The target is the aminotransferase DegT from Campylobacter.

Target sequence: MKEIPFFRPYTDEREYELVKESIDKNANYMVTNLENKIKSYFGVKHAITTNNGTAANHLALCAMDLKRGDKIICSVNAFPSIAQVIRHFDAEPIFVDINEDDFNINPEQLKKVLIEQKHKKLKAAFITHVAGQPADMDAIYALAKEHNIKIIDDASRAMGATYNSKLLGTMNGSYMSCFQVNPQIQNALASTGIILTNNDEMAKRAKLIRSHAIVNDSFDKDGNLGYVYDVIDVGQKYDLNSICAAFSMAQFEKLETLIKKRKEIAAIYTKELEGCPHVTTPILKRDSVFTQYIIKIDKNRDGFARELRDAGINIGLHYIPLHLLSYYKNKYNLRVNDFPVALKVYQQVLSLPIYAALEESEIKYICDTIKSVAKTRV

Starting binder sequence: SREERLERLREKIESMTREQLARVIKYLGSLSEKQLKSFKTREELMEYLLIAVKNDLFDRKVEDYILNIR

This is the structural model for those sequences.
Amino acid sequence: MKEIPFFRPYTDEREYELVKESIDKNANYMVTNLENKIKSYFGVKHAITTNNGTAANHLALCAMDLKRGDKIICSVNAFPSIAQVIRHFDAEPIFVDINEDDFNINPEQLKKVLIEQKHKKLKAAFITHVAGQPADMDAIYALAKEHNIKIIDDASRAMGATYNSKLLGTMNGSYMSCFQVNPQIQNALASTGIILTNNDEMAKRAKLIRSHAIVNDSFDKDGNLGYVYDVIDVGQKYDLNSICAAFSMAQFEKLETLIKKRKEIAAIYTKELEGCPHVTTPILKRDSVFTQYIIKIDKNRDGFARELRDAGINIGLHYIPLHLLSYYKNKYNLRVNDFPVALKVYQQVLSLPIYAALEESEIKYICDTIKSVAKTRV
Amino acid sequence: SREERLERLREKIESMTREQLARVIKYLGSLSEKQLKSFKTREELMEYLLIAVKNDLFDRKVEDYILNIR
């Protein structure tokens, strides 16, 4: 039976070589090598790894010393990770609606919330770049400057994406930028988060907090012993292990190849589905690295999704808006129409499989099946 | 006309009990049972469906299910 998974890893001998090196040499240096490679690629002062993407998001908030009752703006259209890490501080996520075309935060809605939250403990905005397409960062940075608020990028799906020819993670308006090295692996084979920043203090704090806030600053006395340590704050255990660092290094070496392959697949989807009734393909306003290929179905999205699944095509949904999730709906007494664009988009979107290992015959089967399902609709 | 059909859908939805509204939403598959429980009033379930009508999100199959619900 033909079944097309939503994701299949793209690997070669390189992953095996680096993992073997980590094992054979007890390669504690592999994390440092990965961080240095990422710093060199992006041209930034600091790259701080974590053992998963959510840990990177949480660590960024730890570094900025988020307090109980503080408020962080975030998109209502995102995986729950950002809102969840805000809640770990007993801080409050302030949700903002999106644009219907690129699914990223709407700057006019952001402006409204910035005005409403003036003098109300608003500390930052966490900006999600959905599907690998950057948000309207010119508008967002202008608002951030006007309202004196810090911007943190949630670029977990957008490593390698550019905005005005600059890589996300390198732009002056962002205080910190959070990534995943392998942005397509949910519950990953090897999970790696990254914080990029040029801010020395944030980097220092992130590195400290990442590993229990331990310092080894008791002095090497004449014997250079090095085993005395102290704990100077409340920290986490977010250290990336050498095995995952090795796998992530091999994946990062392929980053541009993986992006190129996904862009080629996206072009085929868009060409094949051009003119397909009931289906709208992605609207590109900016460079996208296509970690997701999100189509809109005009009506009865769930019926369309069932037919694709019955044909062996595994699909994704990005995203259930956060105001519809029971915890957030109840805690903040949110109503279904509080975020009308996100609500509408949610009921129309489907994510097609898109990954470097997707085969041409699989792409053709997906496209042919979508066209077939679309033709049976009235 | 399409406008007449949309109005029939609105009128039908507005007349439904909470149980009927929940059955429609379950038929759609767009909310889990647990999410449905977080909708505390009949009015909020009705609002969810009326917004879908306003946004023209139902095909003929879904519309017929709504119009014929017992």

All structures and effects on binding described here are computational predictions, not measurements.

## Mutant 1: positions 39 and 59

With phenylalanine 39 changed to tyrosine and aspartate 59 to histidine, the binder's predicted grip on the target loosens sharply. In the starting design, the first incumbent, loop residue Phe39 rests against target Lys329 and Val336, while loop residue Asp59 hydrogen-bonds to target Asn300 and pairs with Arg377. The mutant cannot be placed reliably. Histidine lacks the negative charge that suits Arg377, a plausible cost, but the substitutions cannot be separated.

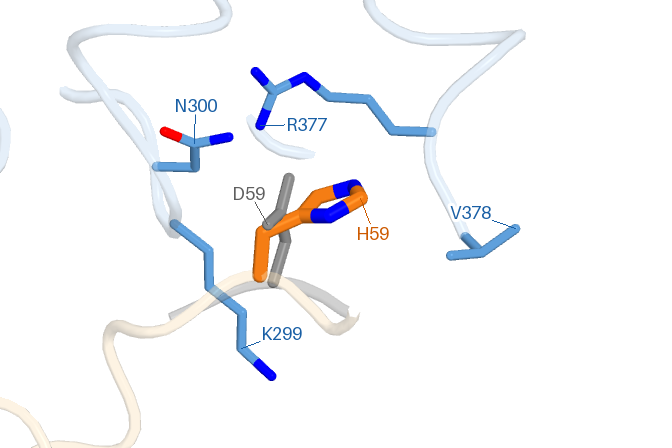
Aspartate 59 to histidine near target Lys299, Asn300, Arg377 and Val378, with the old side chain gray, the new one orange and target residues blue. In every panel, a dashed line is a polar contact in that particular model; the description keeps to bonds found in a majority of the models.

## Mutant 2: positions 44, 55 and 62

Changing glutamate 44 to aspartate, asparagine 55 to arginine and valine 62 to tyrosine greatly diminishes predicted affinity versus the incumbent. Glu44, in the binder's fourth helix, forms salt bridges with target Lys329 and Arg335 and hydrogen-bonds to the Val336 backbone. Binder Asn55 lies against target Lys344, and Val62 against target Asn300. No dependable binding mode emerges for the mutant. Aspartate may reach too short a distance, arginine may repel Lys344, or tyrosine may crowd Asn300.

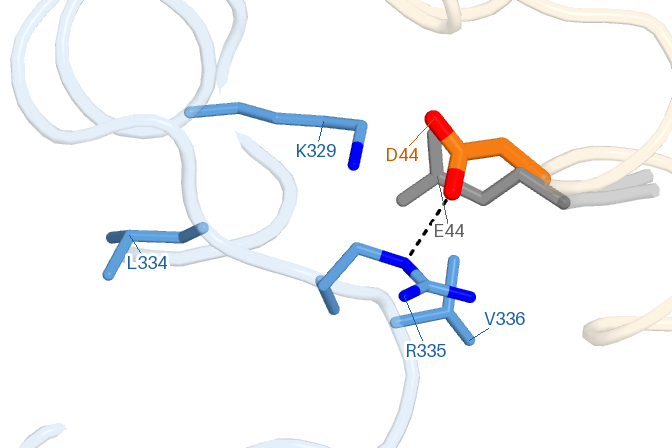
Glutamate 44 to aspartate beside target Lys329, Leu334, Arg335 and Val336.

## Mutant 3: position 32

Changing serine 32 to asparagine should make binding tighter. Neither side chain keeps a steady contact with the target from this binder loop, so contacts do not explain the gain, although an effect on loop shape is conceivable. This mutant becomes the incumbent.

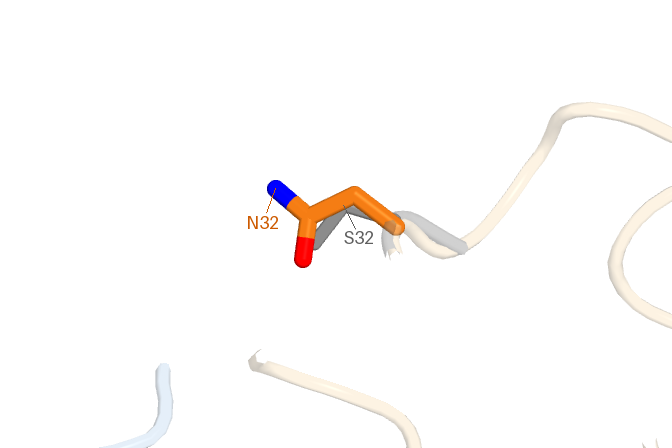
Serine 32 to asparagine, with no target residue close enough to be drawn.

## Mutant 4: positions 44 and 51

Introducing glutamate 44 to valine and isoleucine 51 to valine is expected to lower binding substantially. In the fourth helix, binder Val51 preserves the packing of Ile51 against target Asn337 and Leu343. Val44, however, only grazes target Lys329 and Val336, giving up the glutamate's salt bridge to the former and hydrogen bond to the latter's backbone. Binder Tyr48 also loses its hydrogen bond to target Gln347. Removing the acid is the likelier cause, though it is not isolated.

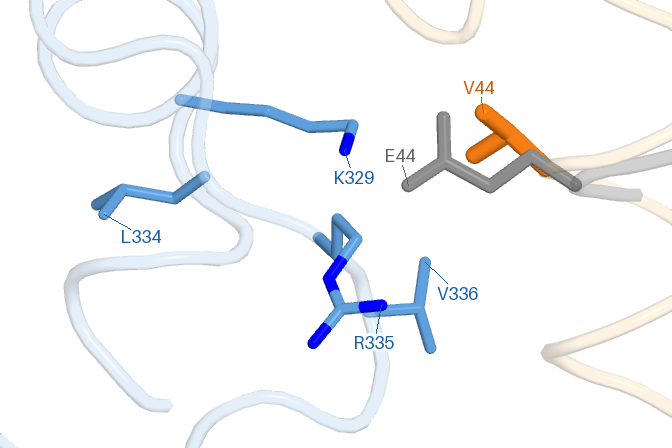
Glutamate 44 to valine beside target Lys329, Leu334, Arg335 and Val336.

## Mutant 5: positions 2, 47 and 56

Carrying arginine 2 to alanine, glutamate 47 to aspartate and aspartate 56 to tyrosine, the binder is predicted to bind far worse than the incumbent. Binder Arg2, in the first helix, sits near the like charge of target Lys299, and Glu47, in the fourth, leans on target Val336. Loop residue Asp56 engages Lys299 through a salt bridge and a backbone hydrogen bond. The mutant's placement is uncertain, but losing this charge pair may outweigh any relief from removing Arg2.

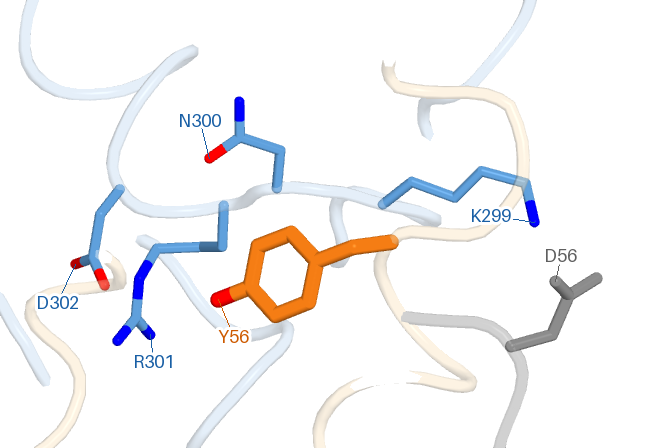
Aspartate 56 to tyrosine, laid onto the earlier design's pose, near target Lys299, Asn300, Arg301 and Asp302.

## Mutant 6: positions 39, 48 and 56

By prediction, changing phenylalanine 39 to methionine, tyrosine 48 to leucine and aspartate 56 to tryptophan probably impairs recognition severely. Binder Met39 retains the packing on target Lys329 and Val336. Leu48 keeps contact with target Leu343 but loses the tyrosine's reach to Val336 and hydrogen bond to Gln347. Trp56 merely brushes target Asp298 and Lys299, leaving the salt bridge broken. Binder Ser30 also stops packing on target Tyr346, and Gln35 releases the target Leu324 backbone. The losses at positions 48 and 56 plausibly both contribute.

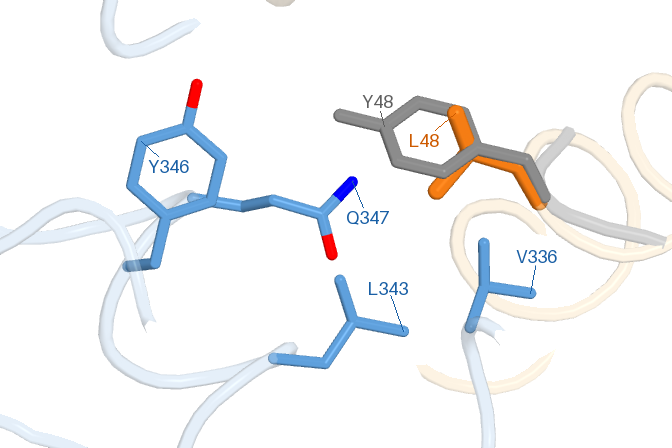
Tyrosine 48 to leucine among target Val336, Leu343, Tyr346 and Gln347.

## Mutant 7: positions 31, 56 and 58

With leucine 31 changed to glutamate, aspartate 56 to tyrosine and phenylalanine 58 to tryptophan, the modelled grip loosens markedly. Binder loop residues Leu31 and Phe58 make only glancing contacts, the former with target Leu324 and Tyr346, the latter with Lys299. The mutant finds no trustworthy pose. It again removes the acid facing Lys299, though a charge near the hydrophobic Leu324 could also be costly.

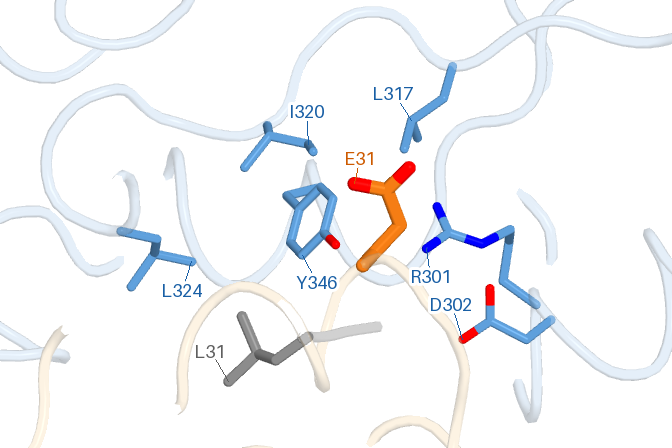
Leucine 31 to glutamate, laid onto the earlier design's pose, near target Arg301, Asp302, Leu317, Ile320, Leu324 and Tyr346.

## Mutant 8: positions 39, 51 and 59

Changing phenylalanine 39 to tyrosine, isoleucine 51 to phenylalanine and aspartate 59 to tyrosine leaves computed affinity far below the incumbent's. The new contacts cannot be read with confidence. A ring at binder position 51 may be too bulky beside target Asn337 and Leu343, and Tyr59 cannot form the aspartate's salt bridge with target Arg377. As in mutant 1, Tyr39 accompanies the loss of Asp59, so their effects remain entangled.

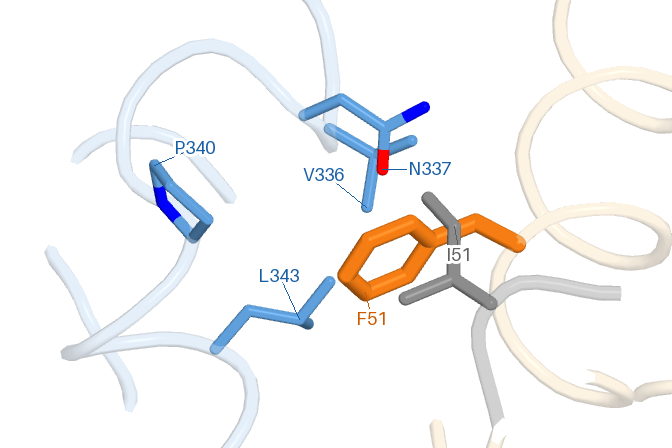
Isoleucine 51 to phenylalanine near target Val336, Asn337, Pro340 and Leu343.

## Mutant 9: positions 31, 40 and 51

Adding leucine 31 to phenylalanine, lysine 40 to tyrosine and isoleucine 51 to serine should tighten binding. Binder loop residue Lys40 scarcely reaches target Asn333, whereas Tyr40 hydrogen-bonds to the target Leu324 backbone and lies along Lys329. Phe31 has no steady target contact, and Ser51 only skims target Asn337, Leu343 and Gln347.

Neighbouring contacts shift too. Binder Ser30 trades packing on target Tyr346 for a hydrogen bond to Asp302. Binder Phe39 gains a backbone hydrogen bond to target Lys329 and packs against Ser326, which binder Lys34 and Ser38 release. Tyr40 is the most evident candidate for the gain, but all three substitutions enter the new incumbent together.

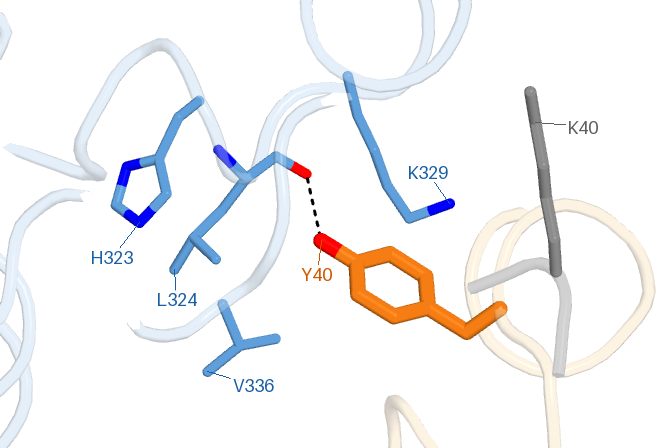
Lysine 40 to tyrosine, with the old binder laid onto the new pose, near target His323, Leu324, Lys329 and Val336.

## Mutant 10: positions 1 and 30

Introducing serine 1 to glycine and serine 30 to phenylalanine is predicted to lower binding. Binder position 1 has no lasting target contact either way. In the loop, Phe30 keeps the backbone hydrogen bond to target Tyr346 and packs against Tyr346 and Gln347, but lacks the hydroxyl that bonds to Asp302. Binder Leu28 also loses its backbone hydrogen bond to target Arg306. In this combination, the added packing apparently fails to repay the polar losses.

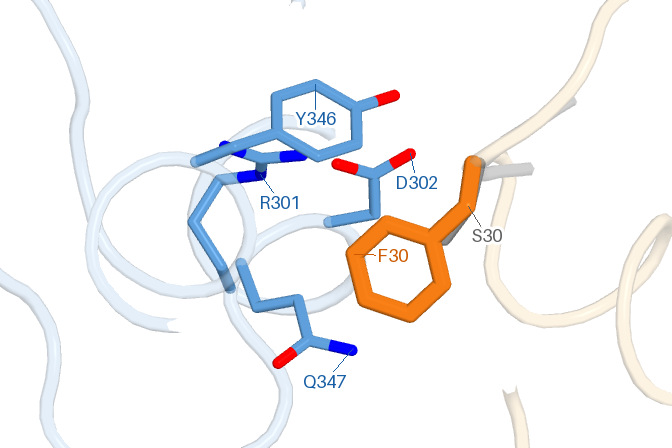
Serine 30 to phenylalanine among target Arg301, Asp302, Tyr346 and Gln347.

## Mutant 11: positions 26, 30 and 52

Carrying lysine 26 to arginine, serine 30 to phenylalanine and alanine 52 to methionine, the binder is expected to bind much like the incumbent, which stays. Binder helix positions 26 and 52 remain marginal to target Arg306 and Gln347, respectively. Phe30 exchanges the serine's hydrogen bonds for packing against target Arg301, Tyr346 and Gln347. The ring thus seems tolerable in some settings, whether through this wider packing or help from the other substitutions.

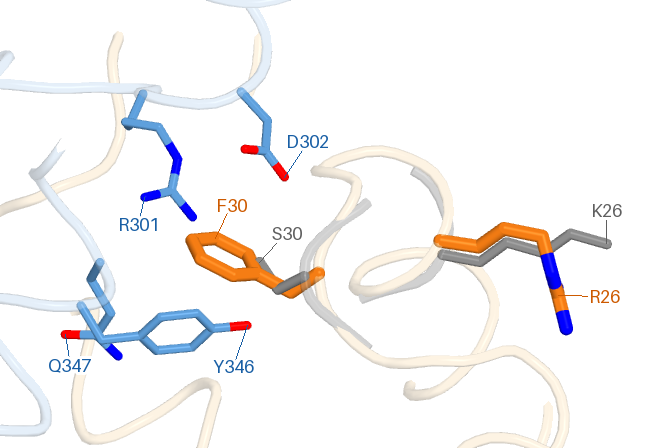
Serine 30 to phenylalanine and lysine 26 to arginine, with target Arg301, Asp302, Tyr346 and Gln347.

## Mutant 12: positions 28 and 52

In the model, changing leucine 28 to phenylalanine and alanine 52 to methionine probably enhances recognition. Phe28, in the binder's second helix, gives up the backbone hydrogen bond to target Arg306 and lightly meets Asn300 and Asp302. Met52 stays peripheral to target Gln347. Elsewhere, the backbones of binder Gly29 and Ser30 gain hydrogen bonds to target Asp302, and binder Glu44 adds packing against target Lys329. The benefit therefore appears indirect, perhaps a better-seated backbone, and cannot be assigned to either substitution. Both are carried forward.

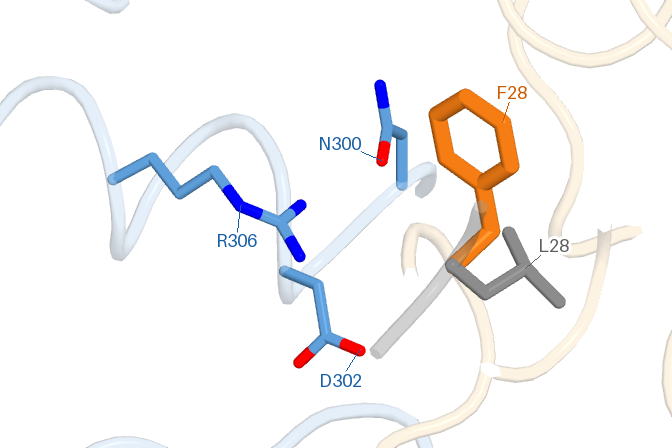
Leucine 28 to phenylalanine near target Asn300, Asp302 and Arg306.

## Mutant 13: positions 47 and 57

With glutamate 47 changed to tyrosine and leucine 57 to isoleucine, the predicted grip slackens considerably. Binder loop residue Ile57 preserves the leucine's backbone hydrogen bond to target Asn300 and its packing on Gln347 and Gln348. Tyr47 forfeits the glutamate's salt bridge with target Arg335 and contact with Val336, and just grazes Asn337. Backbone hydrogen bonds also vanish from binder Tyr27 to target Arg306, and from Gly29 and Ser30 to target Asp302. Losing Glu47 is the more obvious suspect, though isoleucine's branching could also disturb the loop.

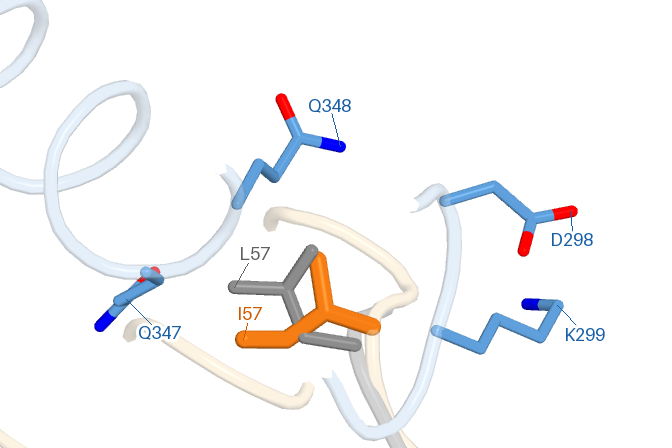
Leucine 57 to isoleucine near target Asp298, Lys299, Gln347 and Gln348.

## Mutant 14: position 40

Returning tyrosine 40 to lysine greatly diminishes predicted affinity. Binder Lys40 only brushes target Asn330, losing the tyrosine's hydrogen bond to the Leu324 backbone and its packing on Lys329. The backbone bonds of binder Tyr27, Gly29 and Ser30 to target Arg306 and Asp302 also disappear. New contacts, from binder Phe28 to Arg306 and from Ser38 to target Ser326 and Lys329, do not compensate. This lone reversion shows that the incumbent depends on Tyr40, probably because its ring and hydroxyl fit where lysine brings a like charge towards Lys329.

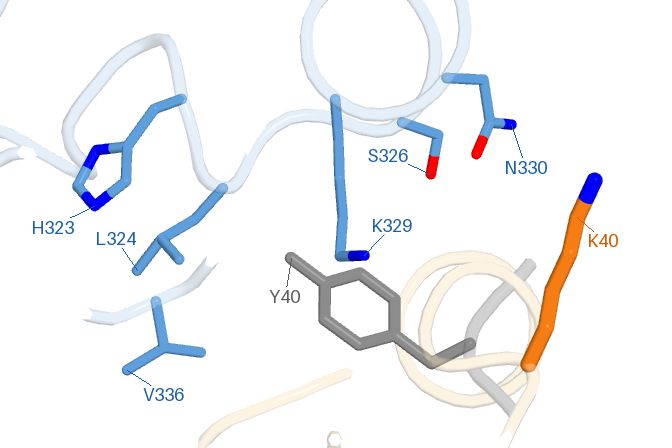
Tyrosine 40 to lysine near target His323, Leu324, Ser326, Lys329, Asn330 and Val336.

## The resulting design and the target's preferences

The best design is mutant 12, which carries Phe28, Phe31, Asn32, Tyr40, Ser51 and Met52. Its interface is modelled with confidence, and it is predicted to bind far better than the starting design.

Final binder sequence: SREERLERLREKIESMTREQLARVIKYFGSFNEKQLKSFYTREELMEYLLSMVKNDLFDRKVEDYILNIR

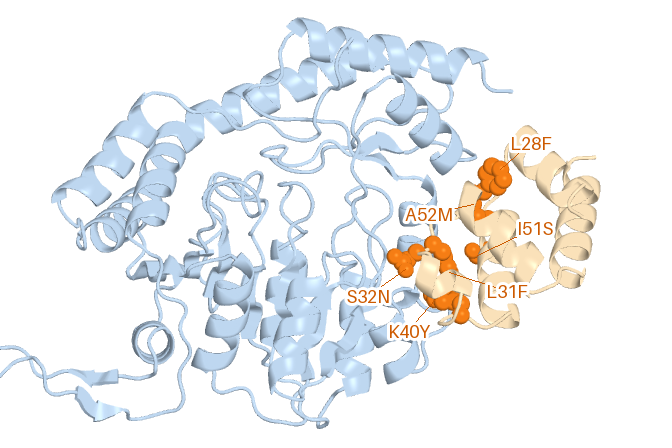
The whole final complex, with the target pale blue, the binder pale orange and side chains that differ from the start as orange spheres.

The predictions favor a binder that meets this target's basic residues with acids: Glu44 for Lys329, Glu47 for Arg335, Asp56 for Lys299 and Asp59 for Arg377. Every mutant that shortens or removes one of these fares far worse, though always alongside other substitutions. The firmest single preference is tyrosine over lysine at binder position 40, lying along target Lys329 and bonding to the Leu324 backbone. Binder Tyr48 supplies further aromatic packing against target Val336, Leu343, Tyr346 and Gln347.

The favored design also keeps the backbone of binder residues 27 to 30 bonded to target Arg306, Asp302 and Tyr346, and Leu57 seated against target Asn300, Gln347 and Gln348. Small polar side chains appear to suit binder positions 30 and 51, where serines in the final design hydrogen-bond to target Asp302 and Gln347, respectively. The predictions argue against trading the interface acids for hydrophobic or aromatic residues, and offer no support for a large ring at position 30 or 51.